# Substitutions in a minibinder against UPF0225 protein EJ913_12665

A tryptophan on a helix, with its broad aromatic ring, is the most distinctive residue of this site on the bacterial UPF0225 protein EJ913_12665.

Target sequence: MPATAECPCRSGKTLEACCGPYLAGLPAPTAEALMRSRYSAFSTGDIDYLRETLLPSTRDDFNREEVEAWAKNSTWTGLEIRGTEAGQPGDSEGVVEFVARFSMNGKPMTHHETSRFAHQDGRWYYVDGTLGARPRSGPKTGRNEPCPCGSGKKYKKCHGASV

Starting minibinder, 64 residues: NLMEVIMEYIEKYGLGYETAYYLIIKTRPFVAMTGRKYSRKQIISILEQVLRIVERELEEERNQ

A model of the two together, with the target as the first chain:
């Protein structure tokens, strides 16, 4: 992809002014910048970058086959950053909530994730993620302690109400 | 492999076609995003989380 093309992460900047330097090896300055660069790597099929930006202690179990299949078989159509927590220069951890849009076999799809990042040895790394939005800090719902399934509600009152 | 574990999970709990379909299409991107190979136990844990999301979303859709 030409360095002057629009960056795949949809920041509105050119590749060379956005993710390009990080894809080339410069440390991303924030967790969000790292996340955007990983999206760009998925979009361009840079599987080595996706491995190298995983937390080093977890790289030995990298699933290249699944990562390549998703990147290669998808048409990448958008990225929306929904929010961040920490992840700034000087922080040791960061959280990025995002929605990635893509299509497979002509079917539009979305991936909504809240991802954790760690700063280690001068670089940001992807640690792990949770599907969907992170529960917000606020009044706890402790009166409705989660049942063993983790929903906090019985099936009949939540998932089975419309069946 | 991932698909084997998913299909065994679907069969074990008798999940309907719609639920099973969305379970698959949400789980595979998540595993790919993390880039990690997961043990069988880890995949089952992910599937439990994804299933809760899928069931909630299908319930919301039916309440339109």
């Amino acid at each position: 992809m030409p360095a002057t093309a629009e960056c795949p992460c949809r920041s509105g900047k050119t590749l060379e002014a956005c993710c390009g330097p990080y894809l080339a090896g410069l440390p991303a300055p924030t967790a969000e910048a790292l996340m955007r660069s990983r999206y760009s790597a998925f979009s361009t099929g840079d599987i080595d970058y996706l491995r190298e930006t995983l937390l080093p202690s977890t790289r030995d179990d990298f699933n290249r086959e699944e990562v390549e299949a998703w990147a290669k078989n998808s048409t990448w159509t958008g990225l929306e950053i929904r929010g961040t927590e920490a992840g700034q220069p000087g922080d040791s951890e960061g959280v990025v909530e995002f929605v990635a849009r893509f299509s497979m076999n002509g079917k539009p799809m979305t991936h909504h994730e809240t991802s954790r990042f760690a700063h280690q040895d001068g670089r940001w790394y992807y640690v792990d993620g949770t599907l969907g939005a992170r529960p917000r800090s606020g009044p706890k719902t402790g009166r409705n302690e989660p049942c063993p399934c983790g929903s906090g509600k019985k099936y009949k009152k939540c998932h089975g109400a419309s069946v | 492999n991932l698909m084997e574990v998913i299909m065994e999970y679907i069969e074990k709990y008798g999940l309907g076609y719609e639920t099973a379909y969305y379970l698959i299409i949400k789980t595979r991107p998540f595993v790919a995003m993390t880039g990690r190979k997961y043990s069988r136990k880890q995949i089952i844990s992910i599937l439990e989380q994804v299933l809760r999301i899928v069931e909630r979303e299908l319930e919301e859709e039916r309440n339109q």

All structures and binding effects here are model predictions, and experiments might tell a different story. Each candidate is made from the working design, the best so far, and compared with it. All substitutions are in the binder.

## M33E/R36H/E59F

Q: What happens when M33 in helix 2 becomes glutamate, loop residue R36 histidine, and E59 in helix 3 phenylalanine?

A: M33E/R36H/E59F is a predicted loss. It puts charge at a hydrophobic position and largely removes charge from two others. Neither the start nor this candidate has a reliable placement on the target, so contacts cannot show which change matters.

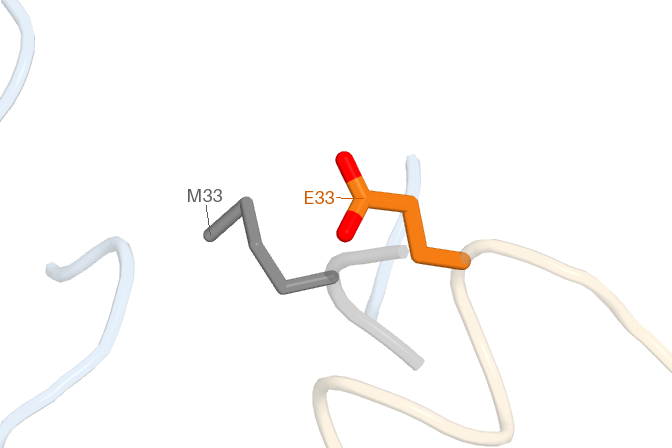
M33E, with no target residue near enough to draw; close-ups show old side chains in gray, new ones in orange and target residues in blue. Dashes in these pictures mark polar contacts in a single prediction; some don't hold up in repeat predictions, and the text doesn't count them.

## G35N

Q: How does asparagine compare with glycine in the loop after helix 2?

A: G35N scores below the working design. Glycine allows backbone shapes that most residues resist, so the loop may need its flexibility or small size. The binding geometry is too uncertain to confirm this.

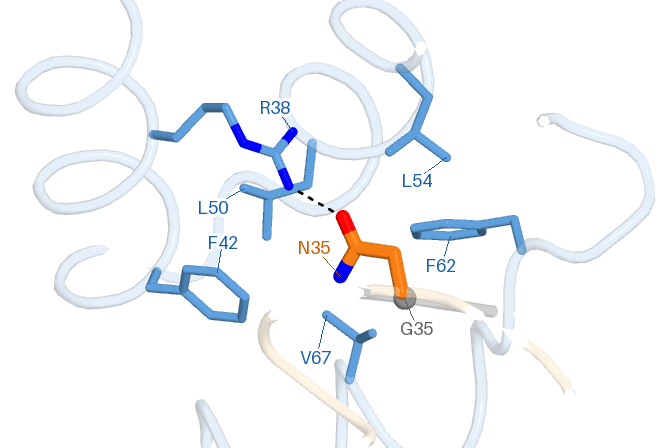
G35N with target residues R38, F42, L54 and F62.

## L2Y/K37Y/V50F

Q: What comes of placing aromatic rings in helix 1, the loop and helix 3 at once?

A: L2Y/K37Y/V50F is predicted to weaken binding. Two aliphatic side chains grow bulkier, and the loop loses a positive charge. Without dependable contacts, these effects cannot be separated.

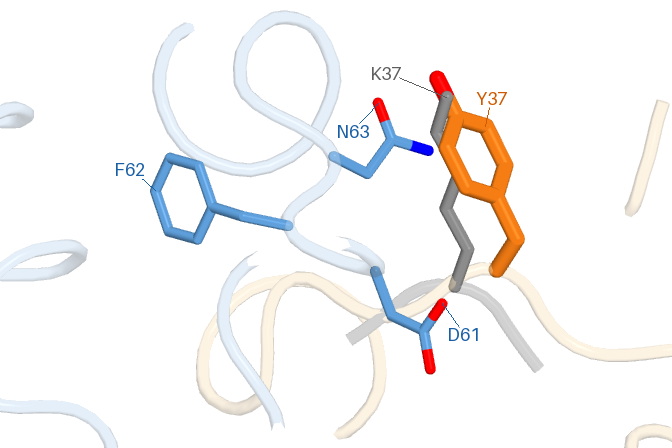
K37Y with target residues D61, F62 and N63.

## Y21Q/F30G/E59Q

Q: Suppose helix 2 trades Y21 for glutamine and F30 for glycine, while E59 in helix 3 becomes glutamine. What follows?

A: Y21Q/F30G/E59Q gives a predicted loss. Removing two rings reduces the surface available for packing, and glycine tends to loosen helices. Either could contribute, though no clear binding mode emerges.

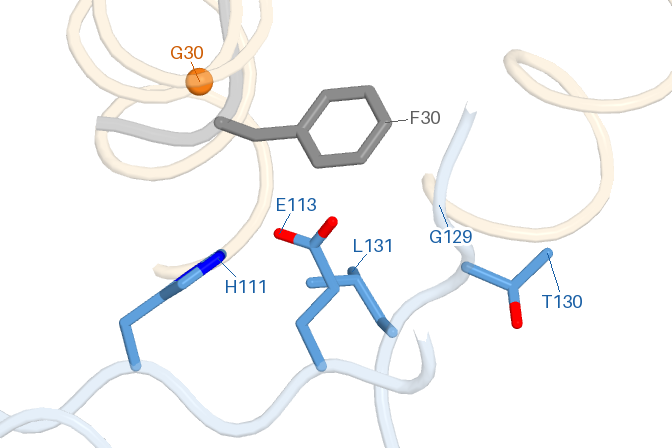
F30G with target residues H111, E113 and L131.

## R36K

Q: Does it matter whether arginine or lysine supplies the charge at loop position 36?

A: R36K scores below the working design. Since charge is preserved, arginine's shape or richer hydrogen bonding may matter, an inference from chemistry alone because neither version docks convincingly.

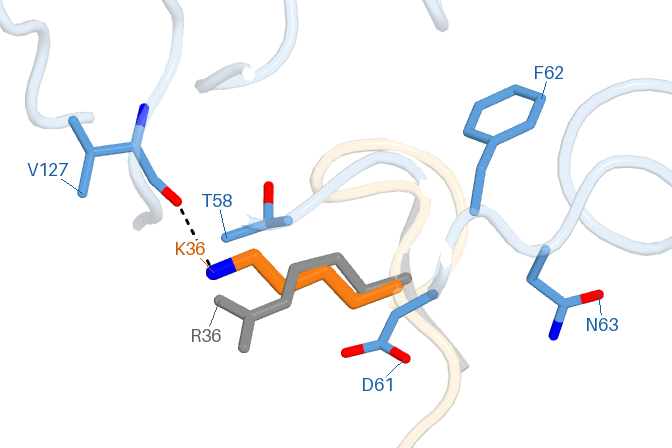
R36K with target residues D61, N63 and V127.

## L2V/I25S/F30W

Q: What if L2 in helix 1 shrinks to valine, while helix 2 takes serine at 25 and tryptophan at 30?

A: L2V/I25S/F30W scores about level with the working design and is not kept. Position 30 stays aromatic and position 25 turns polar. The complex remains uncertain, and the effects could be small or could cancel.

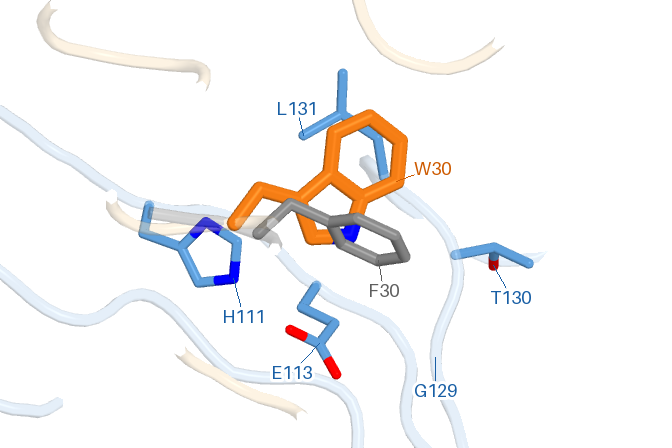
F30W with target residues H111, G129 and L131.

## F30R

Q: How does arginine fare in place of this helix 2 phenylalanine?

A: F30R is predicted to weaken binding. A flexible, charged side chain replaces a hydrophobic ring, which suggests that bulk alone is insufficient here. There are no trustworthy contacts to compare.

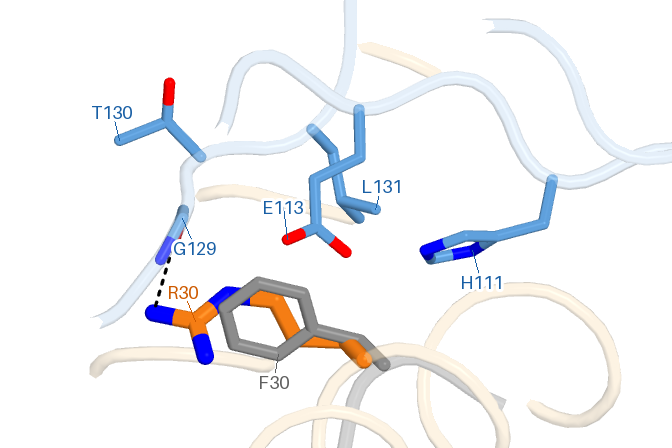
F30R with target residues H111, E113 and T130.

## F30T

Q: And what of a small, uncharged threonine at the same position?

A: F30T is also a predicted loss, again without a settled placement. Candidates with glycine, arginine or threonine here all fall behind, while the one with tryptophan holds level. This suggests a preference for an aromatic ring, although only arginine and threonine are tested alone.

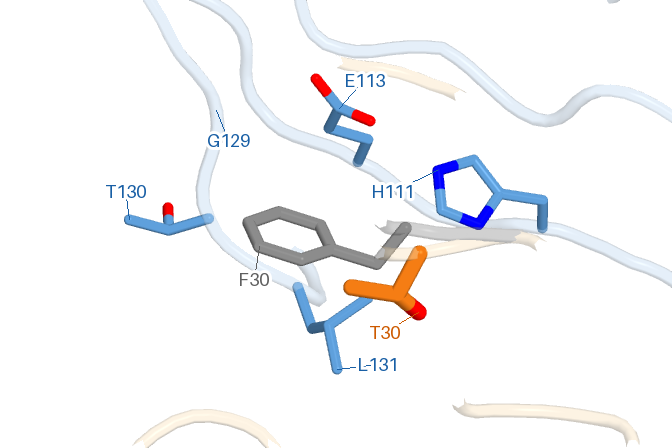
F30T with target residues H111, T130 and L131.

## P29W/M33I/R52T

Q: What results from tryptophan at 29 and isoleucine at 33 in helix 2, plus threonine at 52 in helix 3?

A: P29W/M33I/R52T leaves predicted binding about unchanged and is set aside. A large ring replaces proline, position 33 stays hydrophobic, and position 52 loses its charge. No defined interface appears to help weigh these changes.

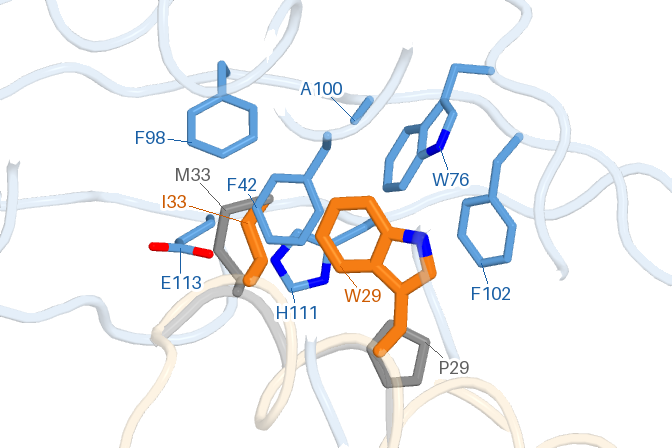
P29W and M33I with target residues F42, W76, F98, F102 and H111.

## K37I

Q: What does a branched hydrophobic side chain do at loop position 37?

A: K37I scores below the working design. The loop may miss lysine's charge or accommodate branching poorly, but the binder's position is too doubtful to say.

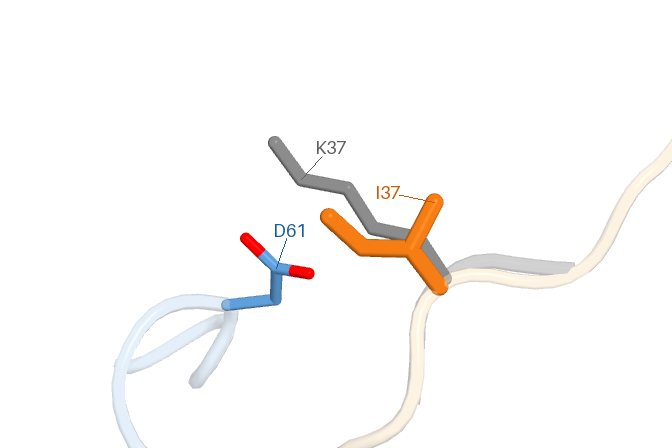
K37I with target residue D61.

## M33G/R52M/E55H

Q: What if M33 in helix 2 becomes glycine, while helix 3 takes methionine at 52 and histidine at 55?

A: M33G/R52M/E55H brings a predicted loss, with no reliable contacts to explain it. Along with the glutamate and isoleucine candidates, it fits a hydrophobic preference at 33, though each carries other substitutions.

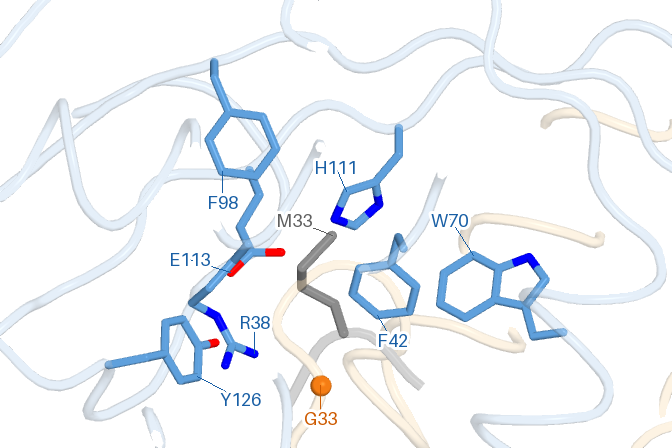
M33G with target residues F42, W70, F98 and H111.

## R52A

Q: What is the effect of trimming this helix 3 arginine to alanine?

A: R52A makes little predicted difference and is not adopted. The long, charged side chain seems dispensable, at least in a binder that has no firm placement.

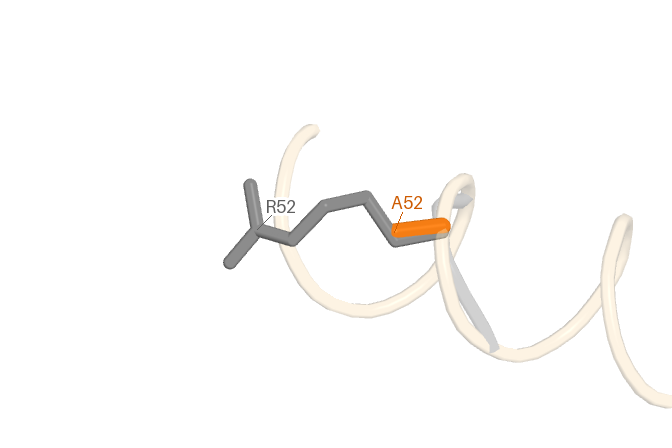
R52A, with no target residue close enough to be shown.

## G35M/K37W/E59Q

Q: How does the binder respond to methionine and tryptophan in the loop, with glutamine at 59 in helix 3?

A: G35M/K37W/E59Q is predicted to weaken binding. The interface is unresolved, and no single substitution can be blamed. Still, the result agrees with the earlier losses from replacing G35 or K37 alone.

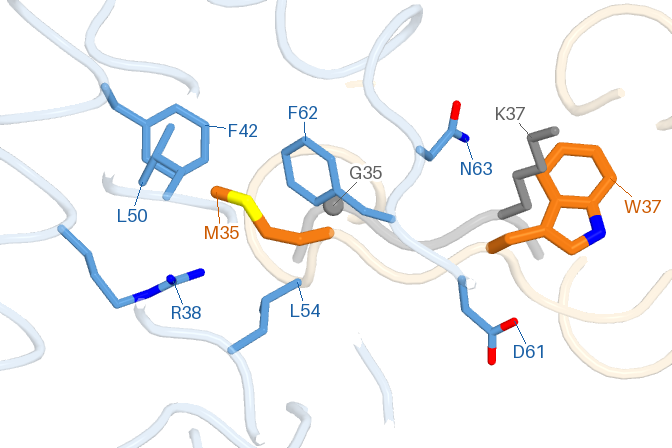
G35M and K37W with target residues R38, F42, D61 and N63.

## K37L

Q: Does leucine behave differently from isoleucine at loop position 37?

A: K37L likewise scores below the working design. Leucine branches farther from the backbone, so losing lysine's charge or polarity looks like the simpler explanation for both. Dependable contacts are again lacking.

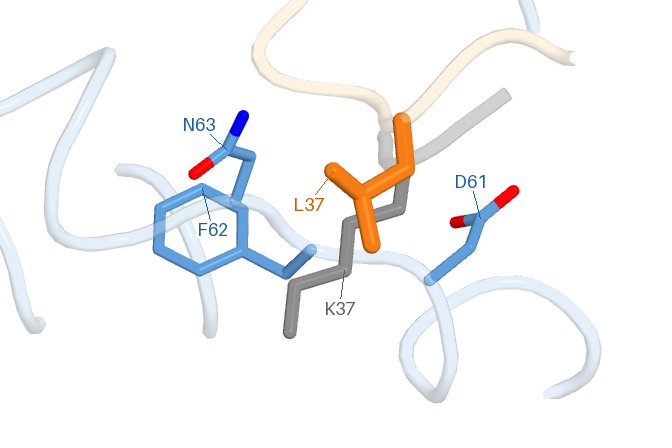
K37L with target residues D61, F62 and N63.

## T34K

Q: What happens when threonine at the end of helix 2 becomes lysine?

A: T34K yields a large predicted gain and becomes the working design. The binder, previously without a reliable placement, now has a defined one. Its K34 forms a salt bridge with target D128 and a hydrogen bond to the backbone of target G129. Lysine's reach and positive charge plausibly provide an anchor at this acidic spot that the short, neutral threonine cannot.

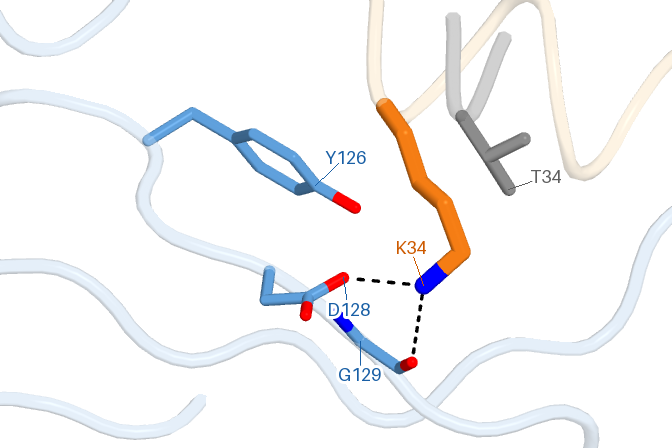
T34K with target residues Y126, D128 and G129.

## P29A

Q: With K34 in place, what does exchanging the proline in helix 2 for alanine do?

A: P29A scores about the same as the working design and is not carried forward. Binder P29 rests against target W70 and H111, whereas A29 meets W70 and F102.

The binder also shifts. Its Y21 gains a hydrogen bond to target N105, while its Y22 and I25 settle against target M109 and F102, respectively. In exchange, binder M33 leaves target M35 and Y126, and binder V50 leaves target L131. Alanine generally suits a helix better than proline, but here the new and lost contacts appear to balance.

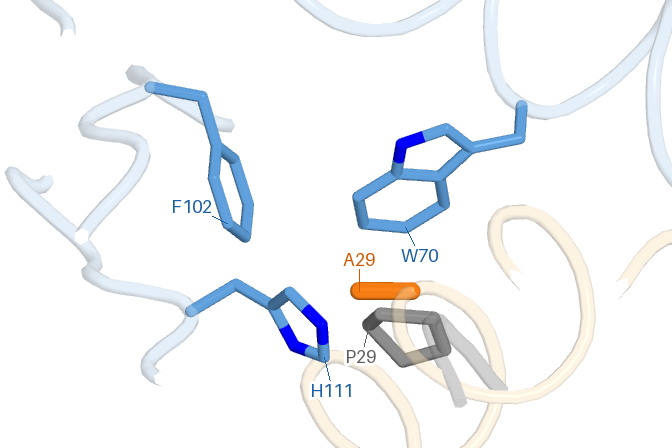
P29A with target residues W70, F102 and H111.

## Y22R/P29A/K34T

Q: What if helix 2 takes arginine at 22 and alanine at 29, while position 34 returns to threonine?

A: Y22R/P29A/K34T is predicted to strengthen binding and becomes the working design. Binder Y22 has no consistent target partner, but R22 lies against target M109, although it also approaches the like-charged target K107. Position 29 again keeps target W70 and trades H111 for F102. Position 34 gives up its bonds to target D128 and G129, and the threonine leans on target Y126.

As the binder shifts, its E18 forms a salt bridge with target K107, perhaps offsetting repulsion from R22. Binder I25 gains contact with target F102, and binder K26 with target M109, while binder M33 loses target M35, W70 and Y126.

Because P29A alone is about neutral, the gain seems to require one or both of the other substitutions, possibly in concert with it. No candidate isolates their contributions.

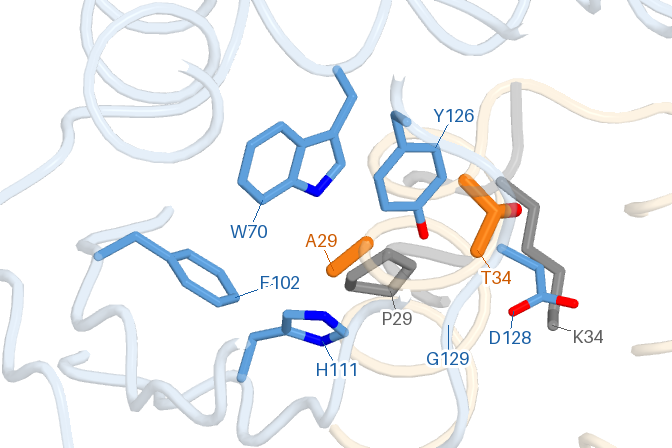
P29A and K34T with target residues W70, F102, H111, Y126, D128 and G129.

## Y22R/P29A and what the target favors

The last candidate is the best overall, a large predicted gain over the start with a confidently modelled interface. Since position 34 has reverted, only Y22R/P29A remains.

Final sequence: NLMEVIMEYIEKYGLGYETAYRLIIKTRAFVAMTGRKYSRKQIISILEQVLRIVERELEEERNQ

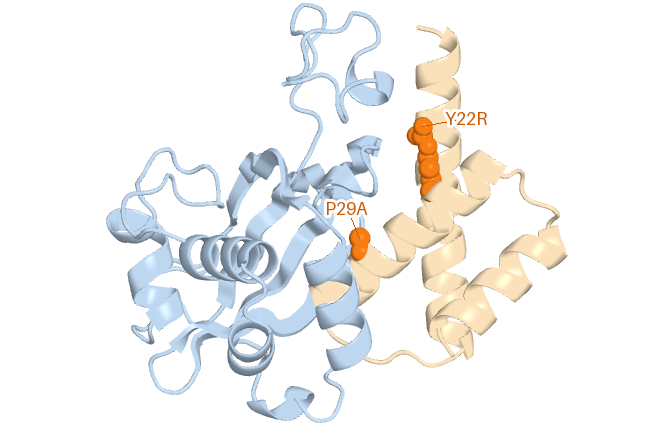
The final complex, with the target pale blue, the binder pale orange and the Y22R/P29A side chains as orange spheres.

The predictions favor a helix 2 that presents hydrophobic side chains to the target's aromatic surface. Binder M33 nestles among target F42, W76, F98 and H111, and its backbone hydrogen-bonds to target R38. Binder F30 covers target H111 and G129 through L131, which may explain its aromatic preference. The binder's small A29 and A32 fit against target W70, and its I25 meets target F102, M104 and M109.

Around this core, the modelled interface pairs opposite charges: binder E18 with target K107, and binder R28 with target E66. The binder's long R22 and K26 both touch target M109, with K26 also hydrogen-bonding to target T110. In the loop, the backbones of G35 and R36 bond to target N63, and that of K37 to target D61, while the R36 side chain reaches the backbone of target V127.

The predictions therefore favor keeping the loop's glycine, arginine and lysine, an aromatic ring at 30 and, less certainly, a hydrophobic residue at 33. They disfavor small or charged residues at 30, larger ones at 35, hydrophobic ones at 37 and even lysine at 36. Position 34 depends on its context: lysine is favored in the starting sequence, while threonine serves alongside R22 and A29.